The target is the addiction module toxin RelE, from an unclassified member of the Microgenomates group.

Target sequence: MASYLVRIPRSVEKHLNKIPLPVQNRLLTALDKLNQDPSLGFKLKGKLAKYHKYRVGDYRILYAFDTKTKTIEILAIEHRQGVYK

Starting antibody Fv, with its heavy chain (HC) and light chain (LC) each numbered sequentially: VH: QVQLQESGPGLVKPSETLSLTCTVSGGSISGFLIFVGWIRQPPGKGLEWIGSILPGGDTLYNPSLKSRVTISVDTSKNQFSLKMNSMTAADTAVYYCARERVHLNDDDDDGDSSPFEYWGQGTLVTVSS VL: QSALTQPPSVSGAPGQRVAISCTGSSANILASNYVHWYQQLPRTAPKLLIYGSNKRPSGVPDRFSGSQSGTSASLVITGLQPEDEADYFCQSDEGDKPIAVFGTGTKVTVL

The predicted pose of the binder on its target:
Amino acid sequence: MASYLVRIPRSVEKHLNKIPLPVQNRLLTALDKLNQDPSLGFKLKGKLAKYHKYRVGDYRILYAFDTKTKTIEILAIEHRQGVYK
Amino acid sequence: QVQLQESGPGLVKPSETLSLTCTVSGGSISGFLIFVGWIRQPPGKGLEWIGSILPGGDTLYNPSLKSRVTISVDTSKNQFSLKMNSMTAADTAVYYCARERVHLNDDDDDGDSSPFEYWGQGTLVTVSS
Amino acid sequence: QSALTQPPSVSGAPGQRVAISCTGSSANILASNYVHWYQQLPRTAPKLLIYGSNKRPSGVPDRFSGSQSGTSASLVITGLQPEDEADYFCQSDEGDKPIAVFGTGTKVTVL
């Protein structure tokens, strides 16, 4: 049962660190779930068709994954309204 | 305040290559939910999207133009560029650069939106002998 | 190529209400894509007016409103003012394809 390699860019990591700690912990738990099964998210449409989103309360994790290389690229973690808090 | 400014020649001869640069100030051209792209408008006519650079760095082109178009980015200069080969009179237009921002919706089944939030002032490119 | 169809022109007196439709072709009706609206004052660049079909960016007056139903969207201007005289364009994506599509444009004239 192979896990995916989750890549979190430094800018996304810095953004995550500014999110309140209870929500941070929920987001980290969600990343662990995606590590095991990245198909849990919803595939986006249109210009964003390469990407998926995964809901965590009022936040979304945007990512792409590759089943051949077993990698997940985290593009963004964003509040659903586009603004923190 | 995010500002975009196009630069490049205003006159191009038929069959030559157009090269334009967009310089962005007051904001980044890459990063969190940000795209950049090019749109053109023939005089007195409507708007036509040329191409964009997506989150993750991939480029995307209008299928009707993609054989002639290359978009590239220089993040160190906060600039991106357009090259369009084999110009003809039909390519005479005002060329705009723009920055897009992704806005996520509340429902998983709905599409997400990526409006062109900031536009350059535009530069007229005329293709003439 | 695919386009979003708009009336070529609409007009109204100061204070009146005008509406601009944006209607998709069959290619544009396949997706739950939002519609954006841009205002283009004479000899200037387009400016984002409405995004996500009905949301106003900061600084856009509330007399501008948008809505969407099926393959059709509408921009409404209430309390029409002389400075609203401009071209207006809708924009969406072409179905599930990664192609941005602009509407044909509508000239608003203030009488």

Every structure and effect on binding described here comes from computation, not experiment.

Problem: HC Asp58 forms a salt bridge with target Lys50, while HC Pro55, LC Lys97 and LC Ala100 only graze the target. Is HC P55L/D58K with LC K97R/A100M a predicted upgrade?

Solution: No, a downgrade, and the variant cannot be placed with confidence. Putting one lysine opposite another may contribute. The starting design remains our reference.

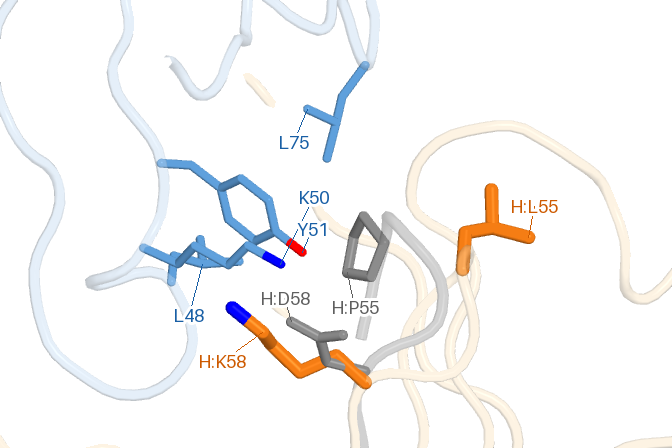
HC P55L/D58K, overlaid on the earlier pose near target Lys50 and Tyr51, with old side chains gray, new ones orange and target residues blue. In every panel, a dashed line is a polar contact in that particular model; the text counts only contacts that most of the models share.

Problem: HC Pro55 brushes target Tyr51 and Leu75, and HC Gly57 has no steady contact. How does predicted binding shift with HC P55V/G57R?

Solution: Upward, making this the reference. HC Arg57 bridges to target Glu73 and packs on Leu75, while HC Val55 holds nothing steadily. Arginine probably suits the spot because it combines a greasy stem with a positive tip.

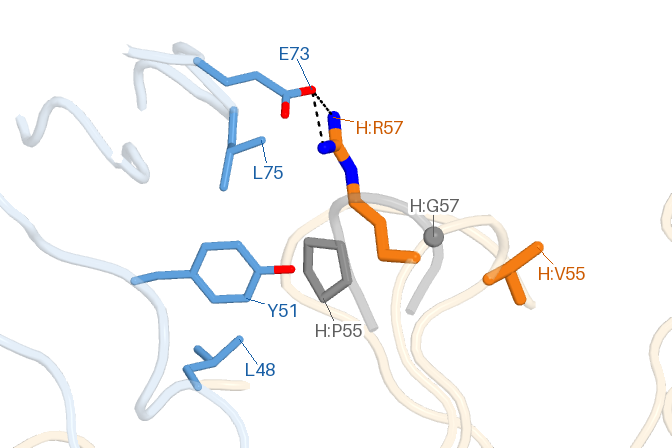
HC P55V/G57R beside target Tyr51, Glu73 and Leu75.

Problem: HC Leu54 skims target Leu48 and Tyr51, and HC Asp108 pairs with target Arg60. Would HC L54Y/D108E make modelled binding worse or better?

Solution: Worse. HC Tyr54 packs on target Leu48 and Tyr51, but HC Glu108 trades the salt bridge for contact with target Phe42. Keeping a charge evidently need not keep its pairing.

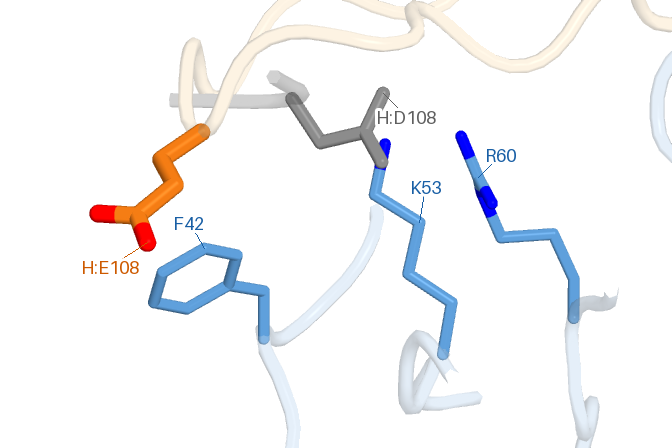
HC D108E with target Phe42, Lys53 and Arg60.

Problem: HC Leu104 lies against target Arg60 and Leu62. HC Leu60 packs on target Lys47, which LC Ala100 grazes, and LC Ile29 has no steady partner. Is HC L60F/L104D with LC I29T/A100S a computed upgrade?

Solution: Yes, and it becomes the reference. HC Asp104 bridges to target Lys53 and Arg60 and packs on Tyr84. LC Ser100 hydrogen-bonds to target Lys47, where HC Phe60 keeps the packing. The new polar pairings plausibly share the credit.

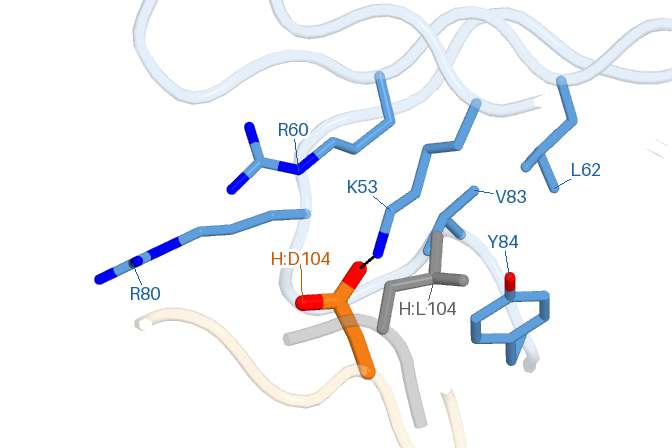
HC L104D among target Lys53, Arg60 and Tyr84.

Problem: HC Phe32 covers target Leu62, Leu75 and Ala76, and HC Phe35 covers target Lys47 and Leu48. HC Gly111 grazes target Phe42, and LC Ala31 has no steady contact. Which way does predicted binding move with HC F32I/F35L/G111D and LC A31G?

Solution: Upward, so all four mutations stay. HC Ile32 keeps only target Ala76, and HC Leu35 retains both partners. HC Leu33 gains target Leu75 and HC Leu54 gains target Leu48, so smaller side chains may let their neighbors settle in.

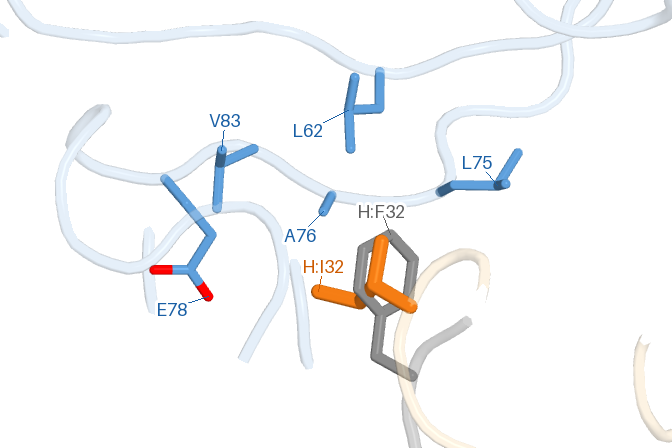
HC F32I near target Leu62, Leu75 and Ala76.

Problem: Neither HC Val55 nor HC Thr59 steadily touches the target. Hypothetically, would HC V55P/T59I weaken or strengthen computed binding?

Solution: Neither, and the reference stands. The replacements also lack steady contacts. Since restoring proline appears to cost little, HC Arg57 probably drove the earlier P55V/G57R gain.

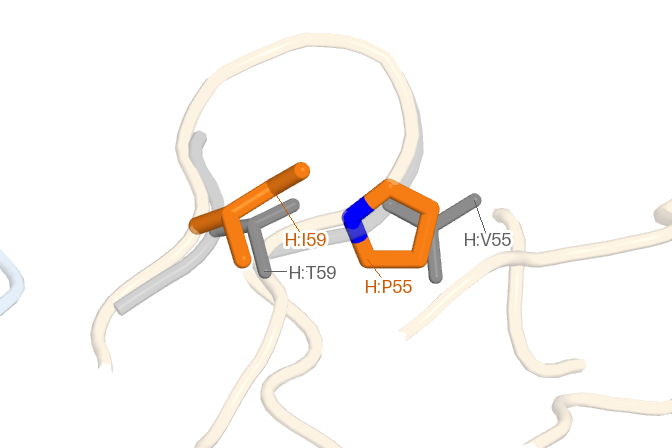
HC V55P/T59I, with no target residue close enough to draw.

Problem: HC Arg57 holds target Tyr51, Glu73 and Leu75, while HC Asp104 holds target Lys53, Arg60 and Tyr84. Is HC R57V/D104V a predicted upgrade?

Solution: No, a downgrade. The pose shifts, leaving HC Val57 on target Tyr51 and HC Val104 on target Leu62 and Val83. Hydrophobic contact seems a poor exchange for the salt bridges at both sites.

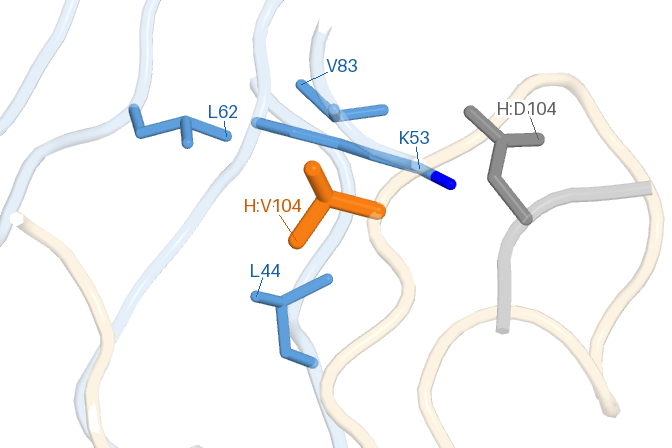
HC D104V near target Lys53, Leu62 and Val83, with the old binder overlaid on the new pose.

Problem: HC Asp104 pairs with target Lys53 and Arg60, and LC Pro98 rests on target Lys47. How does modelled binding shift with HC D104V and LC P98Y?

Solution: Downward. HC Val104 only brushes target Lys53 and Val83, and LC Tyr98 sits on target Ala49 instead. The lost acid is again a suspect, though it is not tested alone.

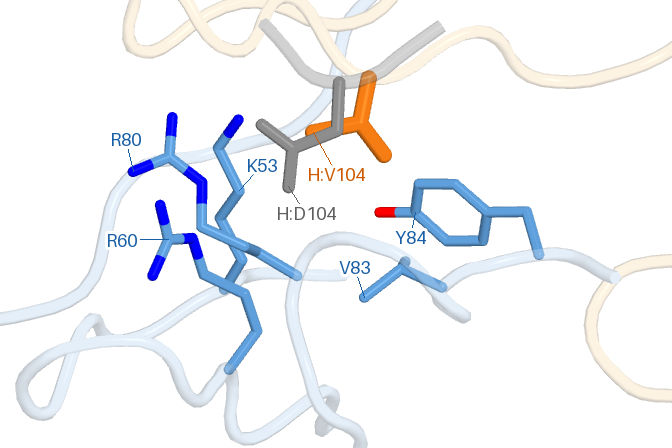
HC D104V facing target Lys53, Arg60 and Val83.

Problem: HC Leu35 and Leu54 flank target Leu48, and HC Asp110 touches target Phe42. HC Asp112 bridges to target Lys53 and hydrogen-bonds to Tyr84. Would HC L35F/L54P/D110E/D112Y make predicted binding worse or better?

Solution: Much worse. HC Tyr112 finds packing but loses both polar bonds, HC Pro54 loses contact, and HC Glu110 only skims the surface. HC Phe35 keeps its partners, so the damage likely lies elsewhere.

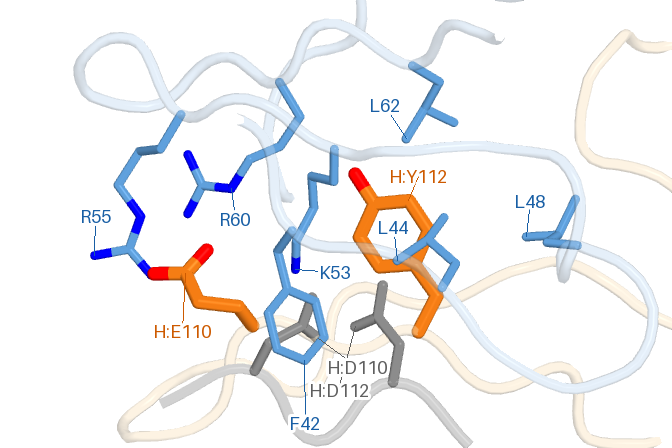
HC D110E/D112Y near target Phe42, Leu44 and Lys53.

Problem: HC Phe60 packs on target Lys47, HC Asp104 pairs with target Lys53 and Arg60, HC Asp110 touches target Phe42, and LC Tyr34 grazes target Lys45. Is HC F60I/D104L/D110N with LC Y34W a computed upgrade?

Solution: No, a downgrade. HC Ile60 keeps its contact, but HC Asn110 and LC Trp34 have none that lasts. HC Leu104 packs on target Leu62 and Val83, which probably cannot repay the lost salt bridges.

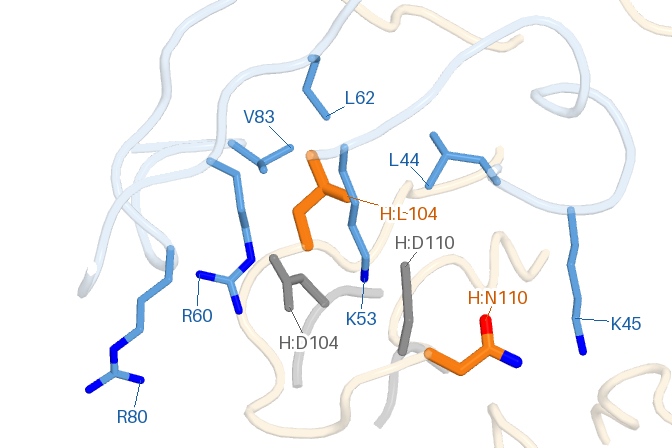
HC D104L/D110N near target Lys53, Arg60 and Leu62.

Problem: HC Ile32 touches target Ala76, HC Arg57 and Asp58 bridge to target Glu73 and Lys50 respectively, and LC Tyr34 grazes target Lys45. What happens to predicted binding with HC I32F/R57T/D58S and LC Y34E?

Solution: It shifts downward, and the pose moves. HC Phe32 lands on target Arg60 and Glu78, HC Thr57 keeps target Leu75, and HC Ser58 hydrogen-bonds to target Tyr51. LC Glu34 finds no partner. Losing both bridges is a plausible cause.

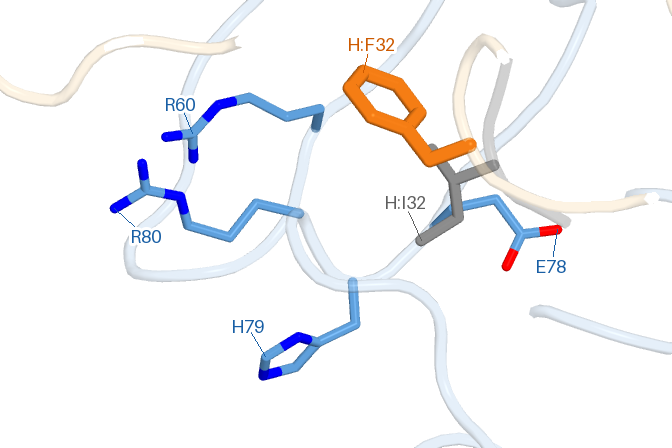
HC I32F near target Arg60 and Glu78, with the old binder overlaid on the new pose.

Problem: HC Leu35 packs on target Lys47 and Leu48, and LC Asp93 brushes target Gly46. Hypothetically, would HC L35R with LC D93N hurt or help modelled binding?

Solution: It hurts badly, and no reliable pose emerges. Both mutations make the binder more positive beside a lysine-rich target loop, which may repel it.

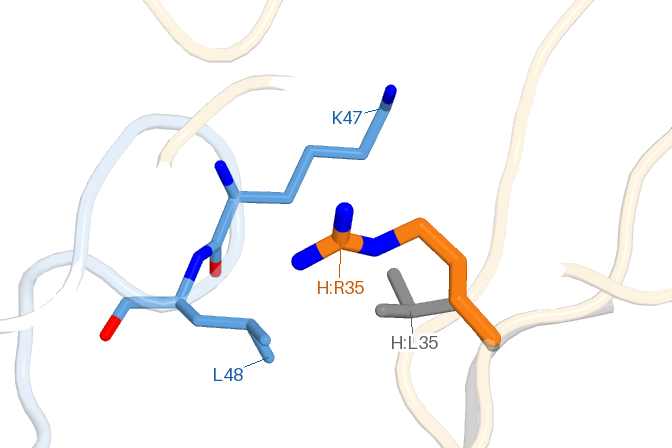
HC L35R, overlaid on the earlier pose beside target Lys47 and Leu48.

Problem: HC Arg57 pairs with target Glu73, HC Phe60 rests on target Lys47, and HC Asp104 and Asp106 engage target Lys53, Arg60 and Arg80 between them. Is HC R57G/F60I/D104L/D106E a predicted upgrade?

Solution: No, a large downgrade with a shifted pose. HC Ile60 and Glu106 keep their partners, but HC Gly57 and Leu104 cannot form salt bridges. HC Asp108 also loses target Arg55, and these losses likely add up.

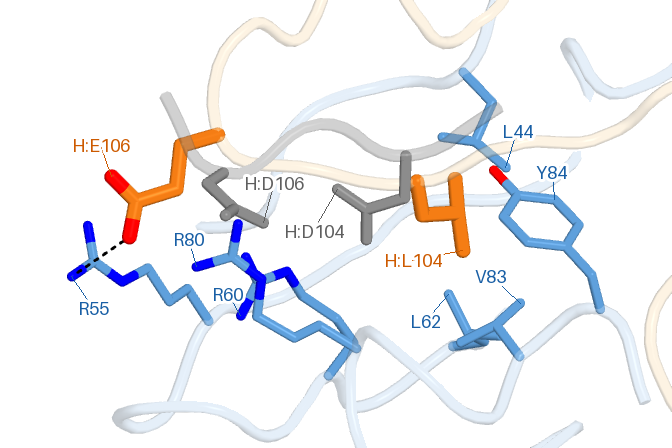
HC D104L/D106E near target Arg60, Leu62 and Arg80.

Problem: HC Arg57 contacts target Tyr51, Glu73 and Leu75, and LC Ser32 makes a backbone hydrogen bond to target Lys45. How does computed binding shift with HC R57Y and LC S32D?

Solution: Downward. LC Asp32 preserves the backbone bond, while HC Tyr57 keeps only target Leu75. That suggests bulk cannot substitute for arginine's charge.

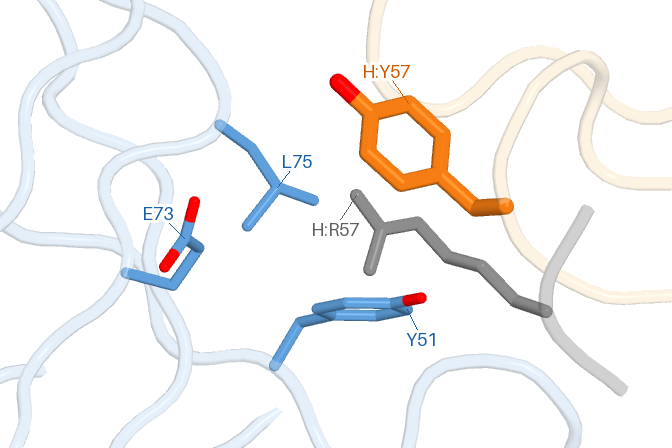
HC R57Y beside target Tyr51, Glu73 and Leu75.

Problem: HC Glu100 bridges to target Lys47, and HC Asp106 to target Arg80. Would HC E100F/D106T make predicted binding worse or better?

Solution: Worse. HC Phe100 has no steady contact. HC Thr106 packs on target Arg80 and makes a backbone hydrogen bond to Arg60, apparently too little to replace the charge pairs.

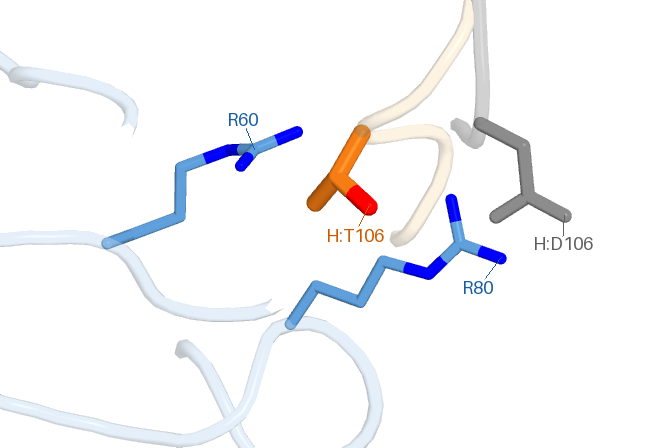
HC D106T with target Arg60 and Arg80.

Problem: HC Asp109 only grazes target Arg55, and HC Pro115 has no steady contact. Is HC D109G/P115T a modelled upgrade?

Solution: Yes, giving a new reference, although neither replacement steadily touches the target. HC Asp104 swaps target Lys53 for Arg80, and HC Asp106 picks up target Lys53. HC Arg99 hydrogen-bonds to the backbone of target Lys85, and HC Arg101 no longer crowds that like charge. A more flexible CDR-H3 loop may permit this rearrangement.

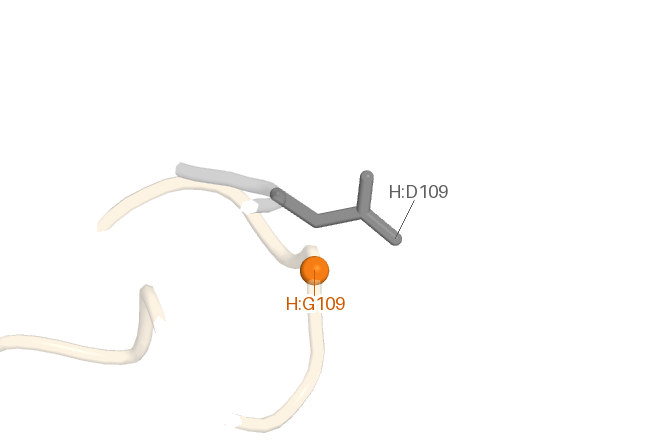
HC D109G, with no target residue close enough to draw.

Problem: HC Leu35 and Phe60 both pack on target Lys47, with the leucine also reaching target Leu48. Which way does predicted binding move with HC L35R/F60I?

Solution: Sharply downward. HC Arg35 hydrogen-bonds to the backbone of target Lys47, but HC Ile60, Trp49 and Ser52 lose hold of that lysine. A positive charge probably disrupts this snug site.

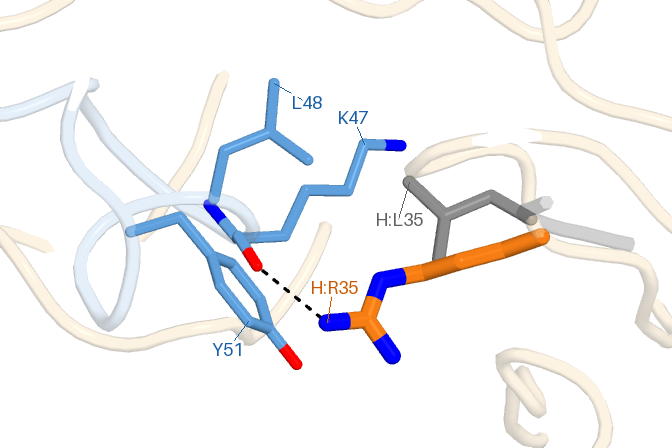
HC L35R near target Lys47, Leu48 and Tyr51.

Problem: HC Leu33 packs on target Leu48, Tyr51 and Leu75, while HC Asp106 bridges to target Lys53, Arg55 and Arg60. Hypothetically, would HC L33S/D106S make computed binding worse or better?

Solution: Much worse. HC Ser33 contacts target Tyr84 instead, and HC Ser106 holds nothing steadily. Serine likely lacks the bulk for one job and the charge for the other.

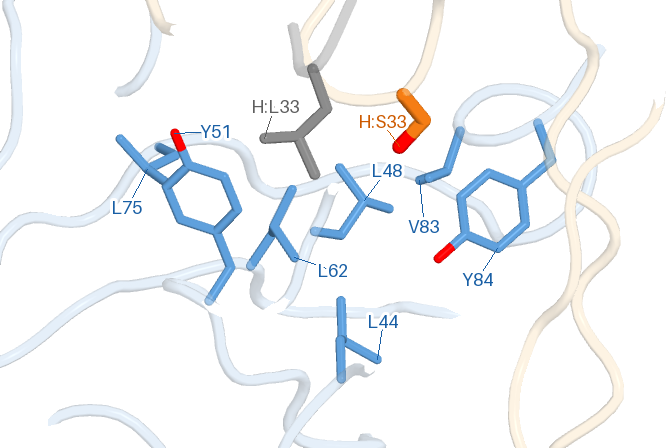
HC L33S near target Leu48, Tyr51, Leu75 and Tyr84.

The best design carries HC F32I/F35L/P55V/G57R/L60F/L104D/D109G/G111D/P115T and LC I29T/A31G/A100S. It has a confidently modelled interface and is predicted to bind far better than the start.

Final sequence: VH: QVQLQESGPGLVKPSETLSLTCTVSGGSISGILILVGWIRQPPGKGLEWIGSILVGRDTFYNPSLKSRVTISVDTSKNQFSLKMNSMTAADTAVYYCARERVHDNDDDGDDDSSTFEYWGQGTLVTVSS VL: QSALTQPPSVSGAPGQRVAISCTGSSANTLGSNYVHWYQQLPRTAPKLLIYGSNKRPSGVPDRFSGSQSGTSASLVITGLQPEDEADYFCQSDEGDKPISVFGTGTKVTVL

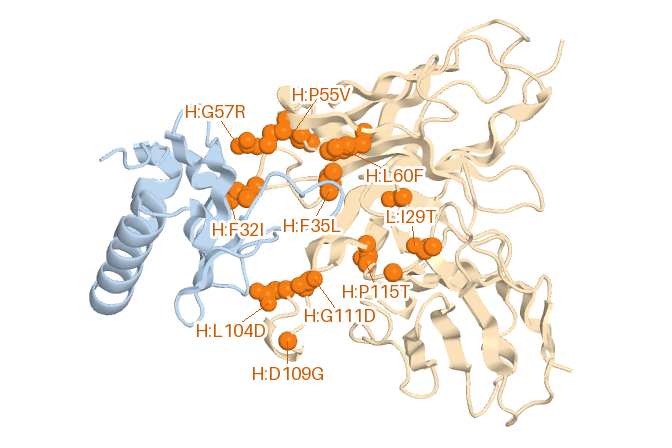
The final complex, with the target pale blue, the binder pale orange and side chains that differ from the start as orange spheres.

So what does RelE want? The predictions favor acids against its basic surface: HC Asp104, Asp106, Asp107 and Asp112 for target Lys53, Arg55, Arg60 and Arg80, plus HC Asp58 for target Lys50 and HC Asp111 for target Lys45. Positive charge pays at HC Arg57, opposite target Glu73.

They also favor aliphatic side chains at HC 32, 33, 35 and 54 over target Leu48, Tyr51, Leu75 and Ala76. Target Lys47 is best enclosed, with packing from HC Leu35, Trp49, Phe60 and LC Pro98, and polar bonds from HC Glu100 and LC Ser100.

Although mutations always come in groups here, the predictions argue against arginine at HC 35, serine at HC 33, replacing HC Arg57, and trading paired acids for neutral side chains, especially hydrophobic ones at HC 104.